The target was a JAB domain-containing protein from Hyphomicrobiales.

Target sequence: MRIVQLAARRPDLILSFARDTLVVVENHVIDAVSAHAQTGRDAAEAGGILIGSYRGRHIDICECTVPMPADRRLRYMFDRLDTGHDRAAKEAWRKSQRTETYVGEWHTHPEDYPSPSGLDLRTWSNVMRHHREGPVLFLIVGRRGYWAGLGCRGTVLPTQYADAEKAEIHIACQTPSGTAPFVS

Starting minibinder sequence: MVKKMENFEEFLAIAERLAANIESGEVVQLEISDEIIDEMIKYISEGLRKKGRDAGKSLQKLKNDPKRIKILLSLYQHVVYNNVQERRRRQ

Structure prediction before any mutation:
Amino acid sequence: MRIVQLAARRPDLILSFARDTLVVVENHVIDAVSAHAQTGRDAAEAGGILIGSYRGRHIDICECTVPMPADRRLRYMFDRLDTGHDRAAKEAWRKSQRTETYVGEWHTHPEDYPSPSGLDLRTWSNVMRHHREGPVLFLIVGRRGYWAGLGCRGTVLPTQYADAEKAEIHIACQTPSGTAPFVS
Amino acid sequence: MVKKMENFEEFLAIAERLAANIESGEVVQLEISDEIIDEMIKYISEGLRKKGRDAGKSLQKLKNDPKRIKILLSLYQHVVYNNVQERRRRQ
């Protein structure tokens, strides 16, 4: 017997990756990051971290941070400099009795359907080198769609292997008619 | 208040009502048996197969951990939502 919760809301975003790996991005997280989409002509890039828990090989993303005062924000650059991001992750870890932690990061691109830049890939290579707890979700928020990749630790860059064909966001994340793709 | 589910049909009917009324913001707490969880996994598997995906291989592993069942519930509500929307389009 289990006590469970169901809610009348838009469904969570579910991402599928190679090796039967699922990432759940809870709906309120998607709403929060999407609110920062660069829809204005001069809108600066936004970004933050993704906070959640590892469920075996799967990830549940239940919170995020958003731009903070010390962050550096330009039209084509977001540099996460504010110490509040790290503080938020540490607070989540403490409040959750050591189950919620940094599990990824997000930033915006000004195009409708984003792709990672060379700079994004280099930055993420460094993230994966230093993060050993498990896979890391990299999320790019465009004006009309998202791009997501799953980074694996080590000296190998597993995000080239984050299967874009299985990352449902890239094509259909901005389909408001309720035909949002589930897994590809 | 926690409502005990007698069978999967009752559990599904609630999930379908919630999916049809997402603007309500209603939240329910339900008590479900392992048998209902098994039927939920079958429902998810069938919904994924309709989309050309075979994801039934490790879904059973998710039911035994309270924190992993949250992933199953997210999948369930996603499949229910898609099925409700498909029925609306066909009518």

All structures and binding effects described here were computed, and none was measured.

## Mutant 1: R53I

R53I, in a binder loop, ranked better than the starting design and became the running best. The arginine had made no stable contact, whereas isoleucine packed against target S16, L22 and Y161. A compact nonpolar side chain probably suited this largely hydrophobic surface better than a long, charged one. Among other shifts, binder K51 also reached target Y161, and binder S58 gained a hydrogen bond to target H58.

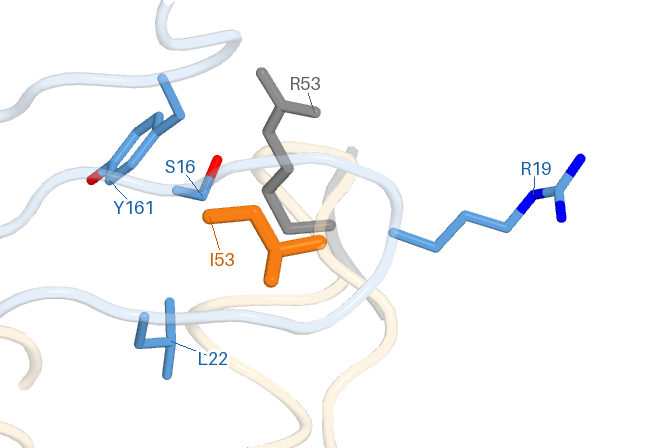
R53I with the old binder overlaid on the new pose, showing the old side chain in gray, the new one in orange, and target S16, R19, L22 and Y161 in blue. Here and below, any dashes link polar atoms that lie close in one sampled model; the description keeps to bonds found in a majority of the models.

## Mutant 2: F11M

With F11M in the binder's first helix, predicted affinity was far lower than for the running best, and the change was dropped. Phenylalanine had rested on target L6, while methionine found no lasting partner. Binder V2, K4 and L18 also lost contact with target I3, M1 and A7, respectively, although new contacts formed elsewhere. The penalty may have reflected this wider loosening more than the loss of the ring itself.

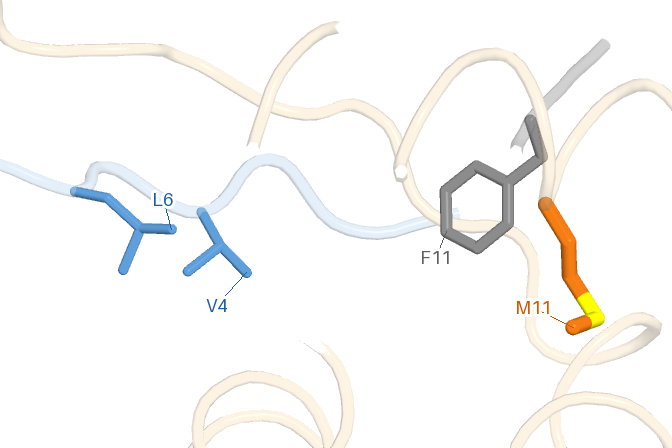
F11M beside target V4 and L6.

## Mutant 3: I22E

The binder loop change I22E ranked about level with the running best and was not kept. Glutamate lay against target R9 as isoleucine had, but formed no salt bridge despite the opposite charges.

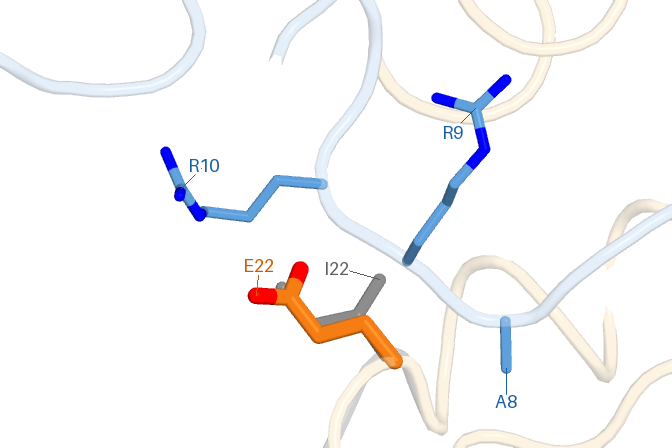
I22E with target A8, R9 and R10.

## Mutant 4: N21D

Predicted affinity was essentially unchanged by N21D, in the same loop, so N21 stayed. Both asparagine and aspartate only grazed target A8, which suggested that the added charge had little to interact with.

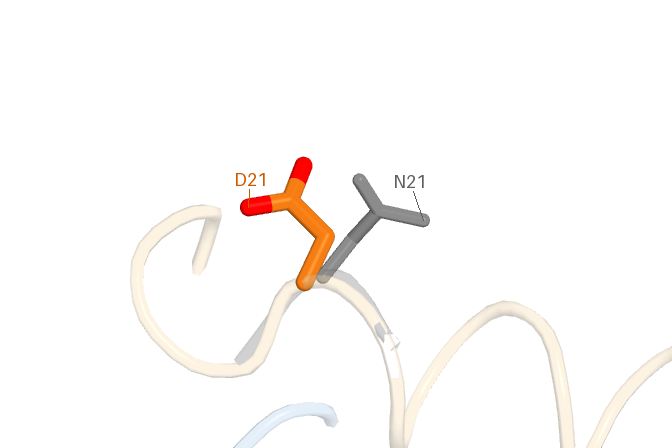
N21D, with no target residue near enough to draw.

## Mutant 5: Q29D

Q29D, in the binder's strand, underperformed the running best in silico by a wide margin and was discarded. Glutamine had only brushed target V4 and Q5, and aspartate held no consistent contact. Binder V2, K4 and F11 also came away from target I3, M1 and L6. Aspartate is generally a poor strand former, so it may have unsettled the segment that paired with the target's backbone.

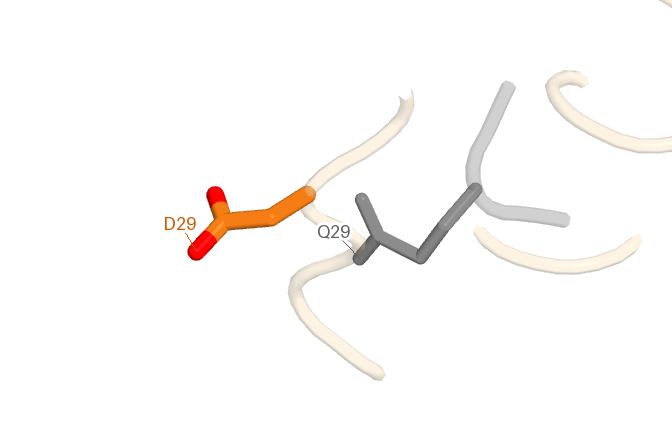
Q29D with the old binder overlaid on the new pose and no target residue near enough to draw.

## Mutant 6: H78K

H78K, in the binder's fourth helix, ranked worse than the running best and was not carried forward. Histidine had packed against target P11, I14 and D163, with hydrogen bonds to D163 and the D12 backbone. Lysine kept the other contacts but lost those with D163, despite its complementary charge. The shape and hydrogen-bonding geometry of the ring probably mattered more here than a positive charge.

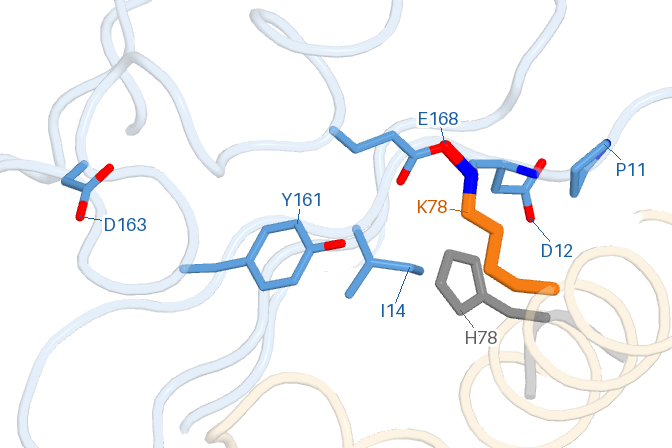
H78K among target P11, D12, I14, Y161, D163 and E168.

## Mutant 7: D34I

In the binder's second helix, D34I performed much like the running best in silico and was set aside. Aspartate had made glancing contact with target M1, and isoleucine made none that persisted. The nonpolar side chain apparently had no surface to cover.

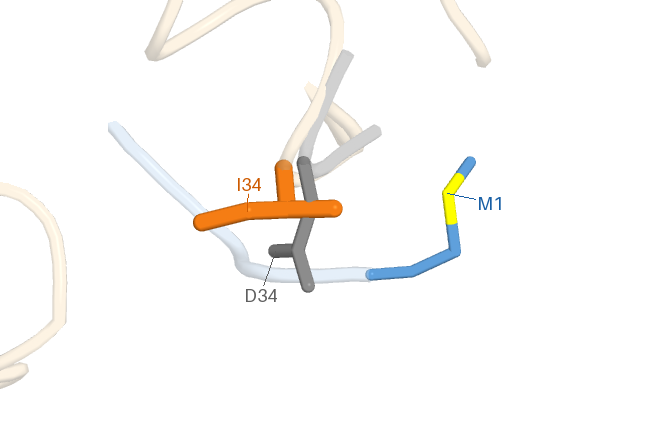
D34I near target M1.

## Mutant 8: I71F

Predicted affinity was higher with I71F, in the binder's fourth helix, and this mutant, still carrying R53I, became the running best. Isoleucine had contacted only target V24 in the previous best, while phenylalanine also reached R55, H58 and D60. The larger ring likely filled space over the target's strands that isoleucine had left open. Elsewhere, binder L48 met target L22 and binder H78 gained a hydrogen bond to target Y161, although binder K70 lost its salt bridge with target D60.

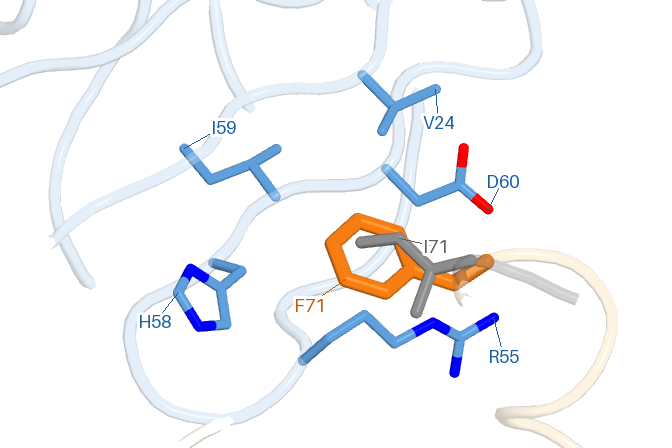
I71F with target V24, R55, H58, I59 and D60.

## Mutant 9: Q77Y

Q77Y, further along that helix, ranked about the same as the new running best and was not adopted. Glutamine had packed against target L6 and hydrogen-bonded to the A7 backbone. Tyrosine kept the A7 bond, added one to the R9 backbone and lay against R9 and P11, but gave up L6. These gains and losses may have offset each other.

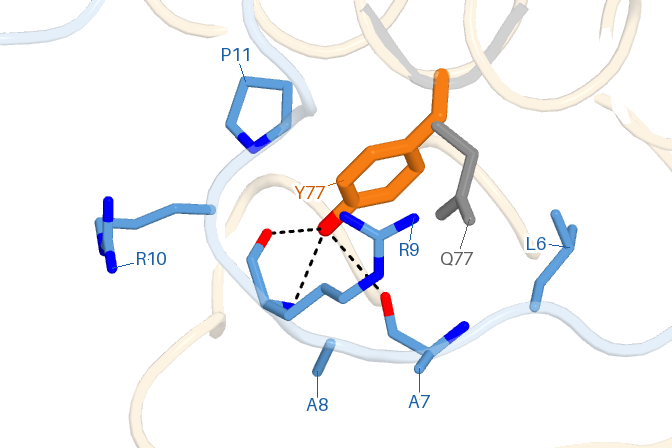
Q77Y alongside target residues L6 through P11.

## Mutant 10: L48F

L48F, in the binder's second helix, left predicted affinity about where it was, and leucine was retained. Leucine had touched target L22, and phenylalanine extended to I14 and Y161 as well. The contacts did not explain why this broader packing brought no benefit.

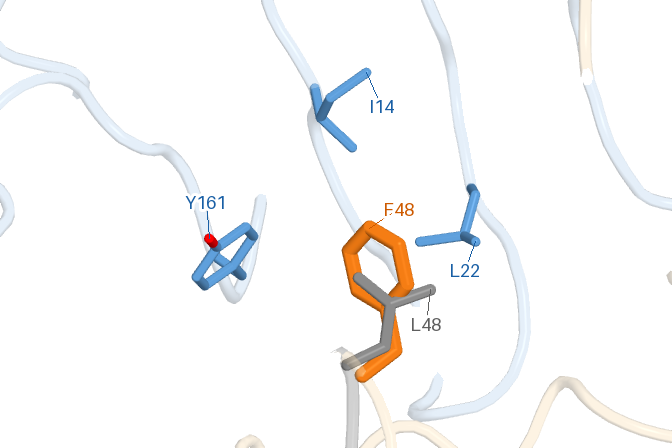
L48F with target I14, L22 and Y161.

## Mutant 11: E31A

The binder strand change E31A was on a par with the running best in silico and was not kept. Glutamate had leaned on target M1, whereas alanine only skimmed M1, R2 and I3. Neither the length nor the charge of this side chain seemed to contribute much.

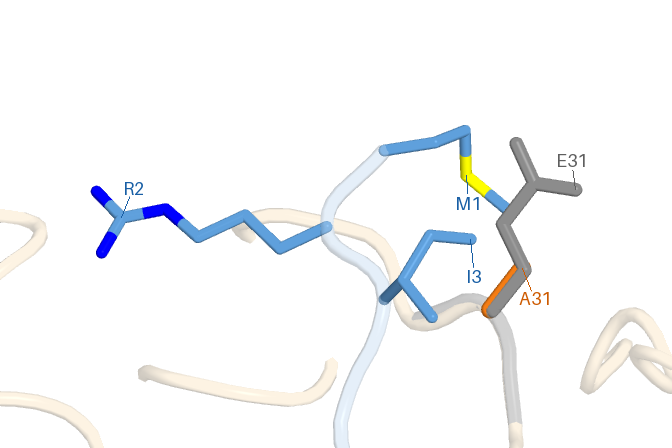
E31A beside target M1, R2 and I3.

## Mutant 12: S33D

S33D, in the loop after the binder's strand, made no clear difference to the ranking, so serine stayed. Aspartate sat more fully against target M1 than serine had, while binder N82 lost its hydrogen bond to target Y161. Closer contact with the target's terminal residue may have been worth little, or been offset by that loss.

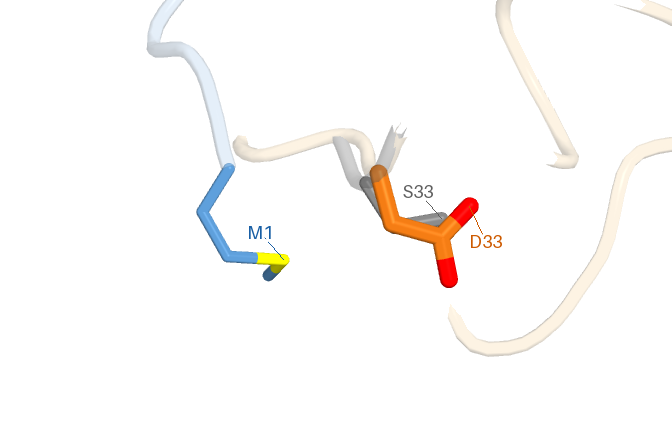
S33D next to target M1.

## Mutant 13: E26I

With E26I in the binder's strand, predicted affinity stayed close to that of the running best, and the change was left out. Both residues made the same backbone hydrogen bond with target A8, and binder G25 added another in the mutant. An interaction made through the main chain plausibly accounted for the tolerance of such different side chains.

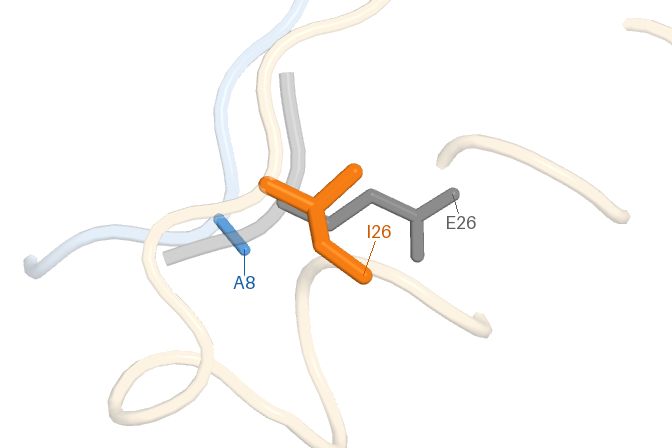
Binder E26I with target A8.

## Mutant 14: Q77M

Q77M, in the binder's fourth helix, ranked alongside the running best and was not retained. Methionine preserved the packing against target L6 but lost the hydrogen bond to the A7 backbone. Since tyrosine had done the reverse with a similar outcome, neither contact appeared indispensable alone.

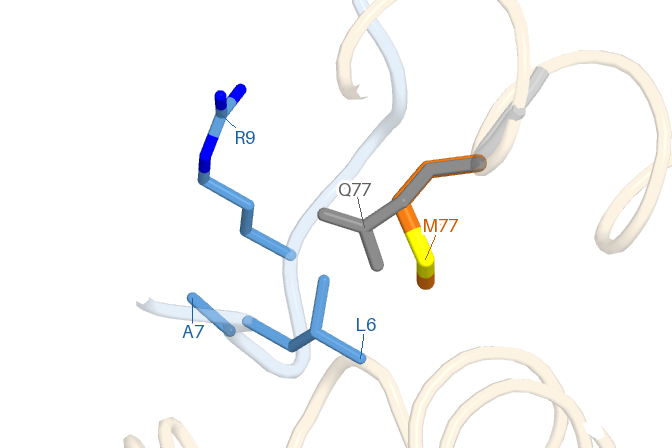
Q77M with target L6, A7 and R9.

## Mutant 15: F11N

F11N, in the binder's first helix, neither outperformed nor underperformed the running best in silico, and F11 remained. Asparagine scarcely reached target L6, where phenylalanine had packed, so the ring was apparently not essential. The local contacts did not explain why methionine had fared so much worse. This mutant did keep the neighboring contacts that F11M had lost, but it also carried I71F, so the two were not directly comparable.

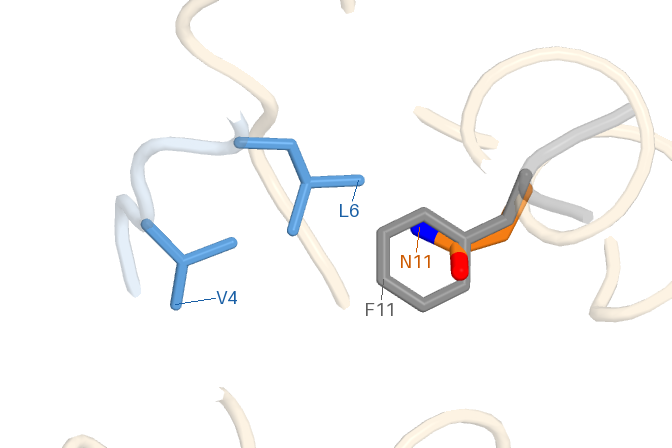
F11N beside target V4 and L6.

## Mutant 16: I69D

Predicted affinity held roughly steady with I69D, in the binder's fourth helix, and the change was not taken up. Isoleucine had lightly touched target R2 and V4, while aspartate packed against R2 and formed a salt bridge with it. The cost of removing water from the charged groups may have cancelled their attraction.

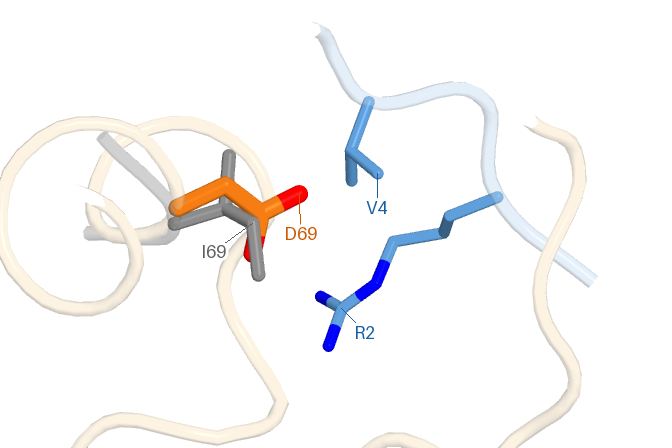
I69D with target R2 and V4.

## Mutant 17: D54V

The binder loop change D54V roughly tied with the running best in the ranking and was not kept. Aspartate and valine both formed a main-chain hydrogen bond with target R19. The acidic side chain had made no salt bridge to that arginine, which may be why it was dispensable.

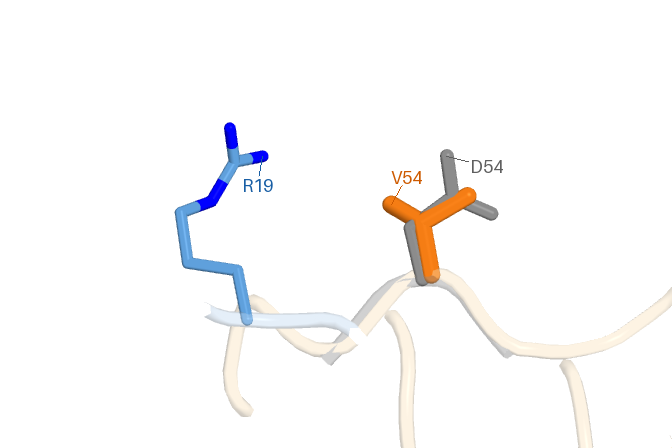
D54V next to target R19.

## Mutant 18: N82Q

N82Q, in the binder's fourth helix, gave a predicted affinity similar to that of the running best, which stayed in place. Asparagine had hydrogen-bonded to target Y161, whereas the longer glutamine bonded to and rested against target D163. One polar partner seemed to serve about as well as the other.

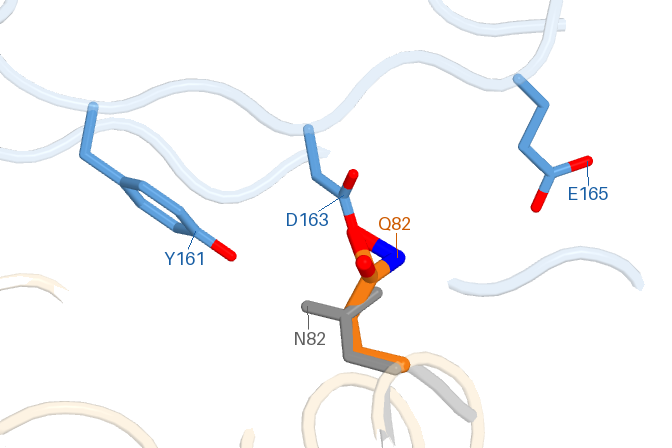
N82Q with target Y161, D163 and E165.

## The overall best design

Mutant 8, carrying R53I and I71F, was the overall best. It ranked far better than the starting design, and its interface was predicted with confidence.

Final sequence: MVKKMENFEEFLAIAERLAANIESGEVVQLEISDEIIDEMIKYISEGLRKKGIDAGKSLQKLKNDPKRIKFLLSLYQHVVYNNVQERRRRQ

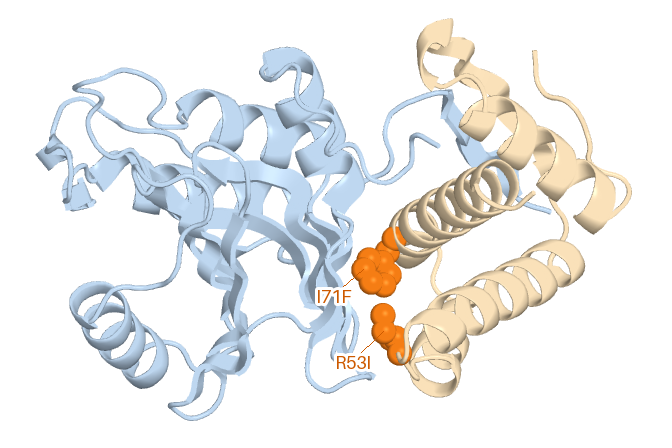
The whole final complex, with the target in pale blue, the binder in pale orange, and side chains that differ from the start as orange spheres.

## What the predictions favored

The modelled interface rested on a strand pairing and an adjoining packed surface. Binder E26, V28, L30 and I32 made backbone hydrogen bonds with target A8, L6, V4 and R2, while nonpolar binder residues, including L18, V28, L30, I32 and L73, covered target V4 and L6. Binder L48 and L75 added hydrophobic contact around target L22.

The predictions favored a compact hydrophobic side chain at binder position 53, against target S16, L22 and Y161, and an aromatic ring at binder position 71, spanning target V24, R55, H58 and D60. They also preferred histidine to lysine at binder position 78, near target I14, Y161 and D163.

Binder positions 21, 22, 26, 31, 33, 34, 48, 54, 69, 77 and 82 tolerated the changes tried, and added packing or a new salt bridge there brought no predicted gain. The changes to avoid were aspartate at position 29 in the binder's pairing strand, lysine at 78, and methionine at 11, although asparagine at 11 was tolerated in a design carrying I71F.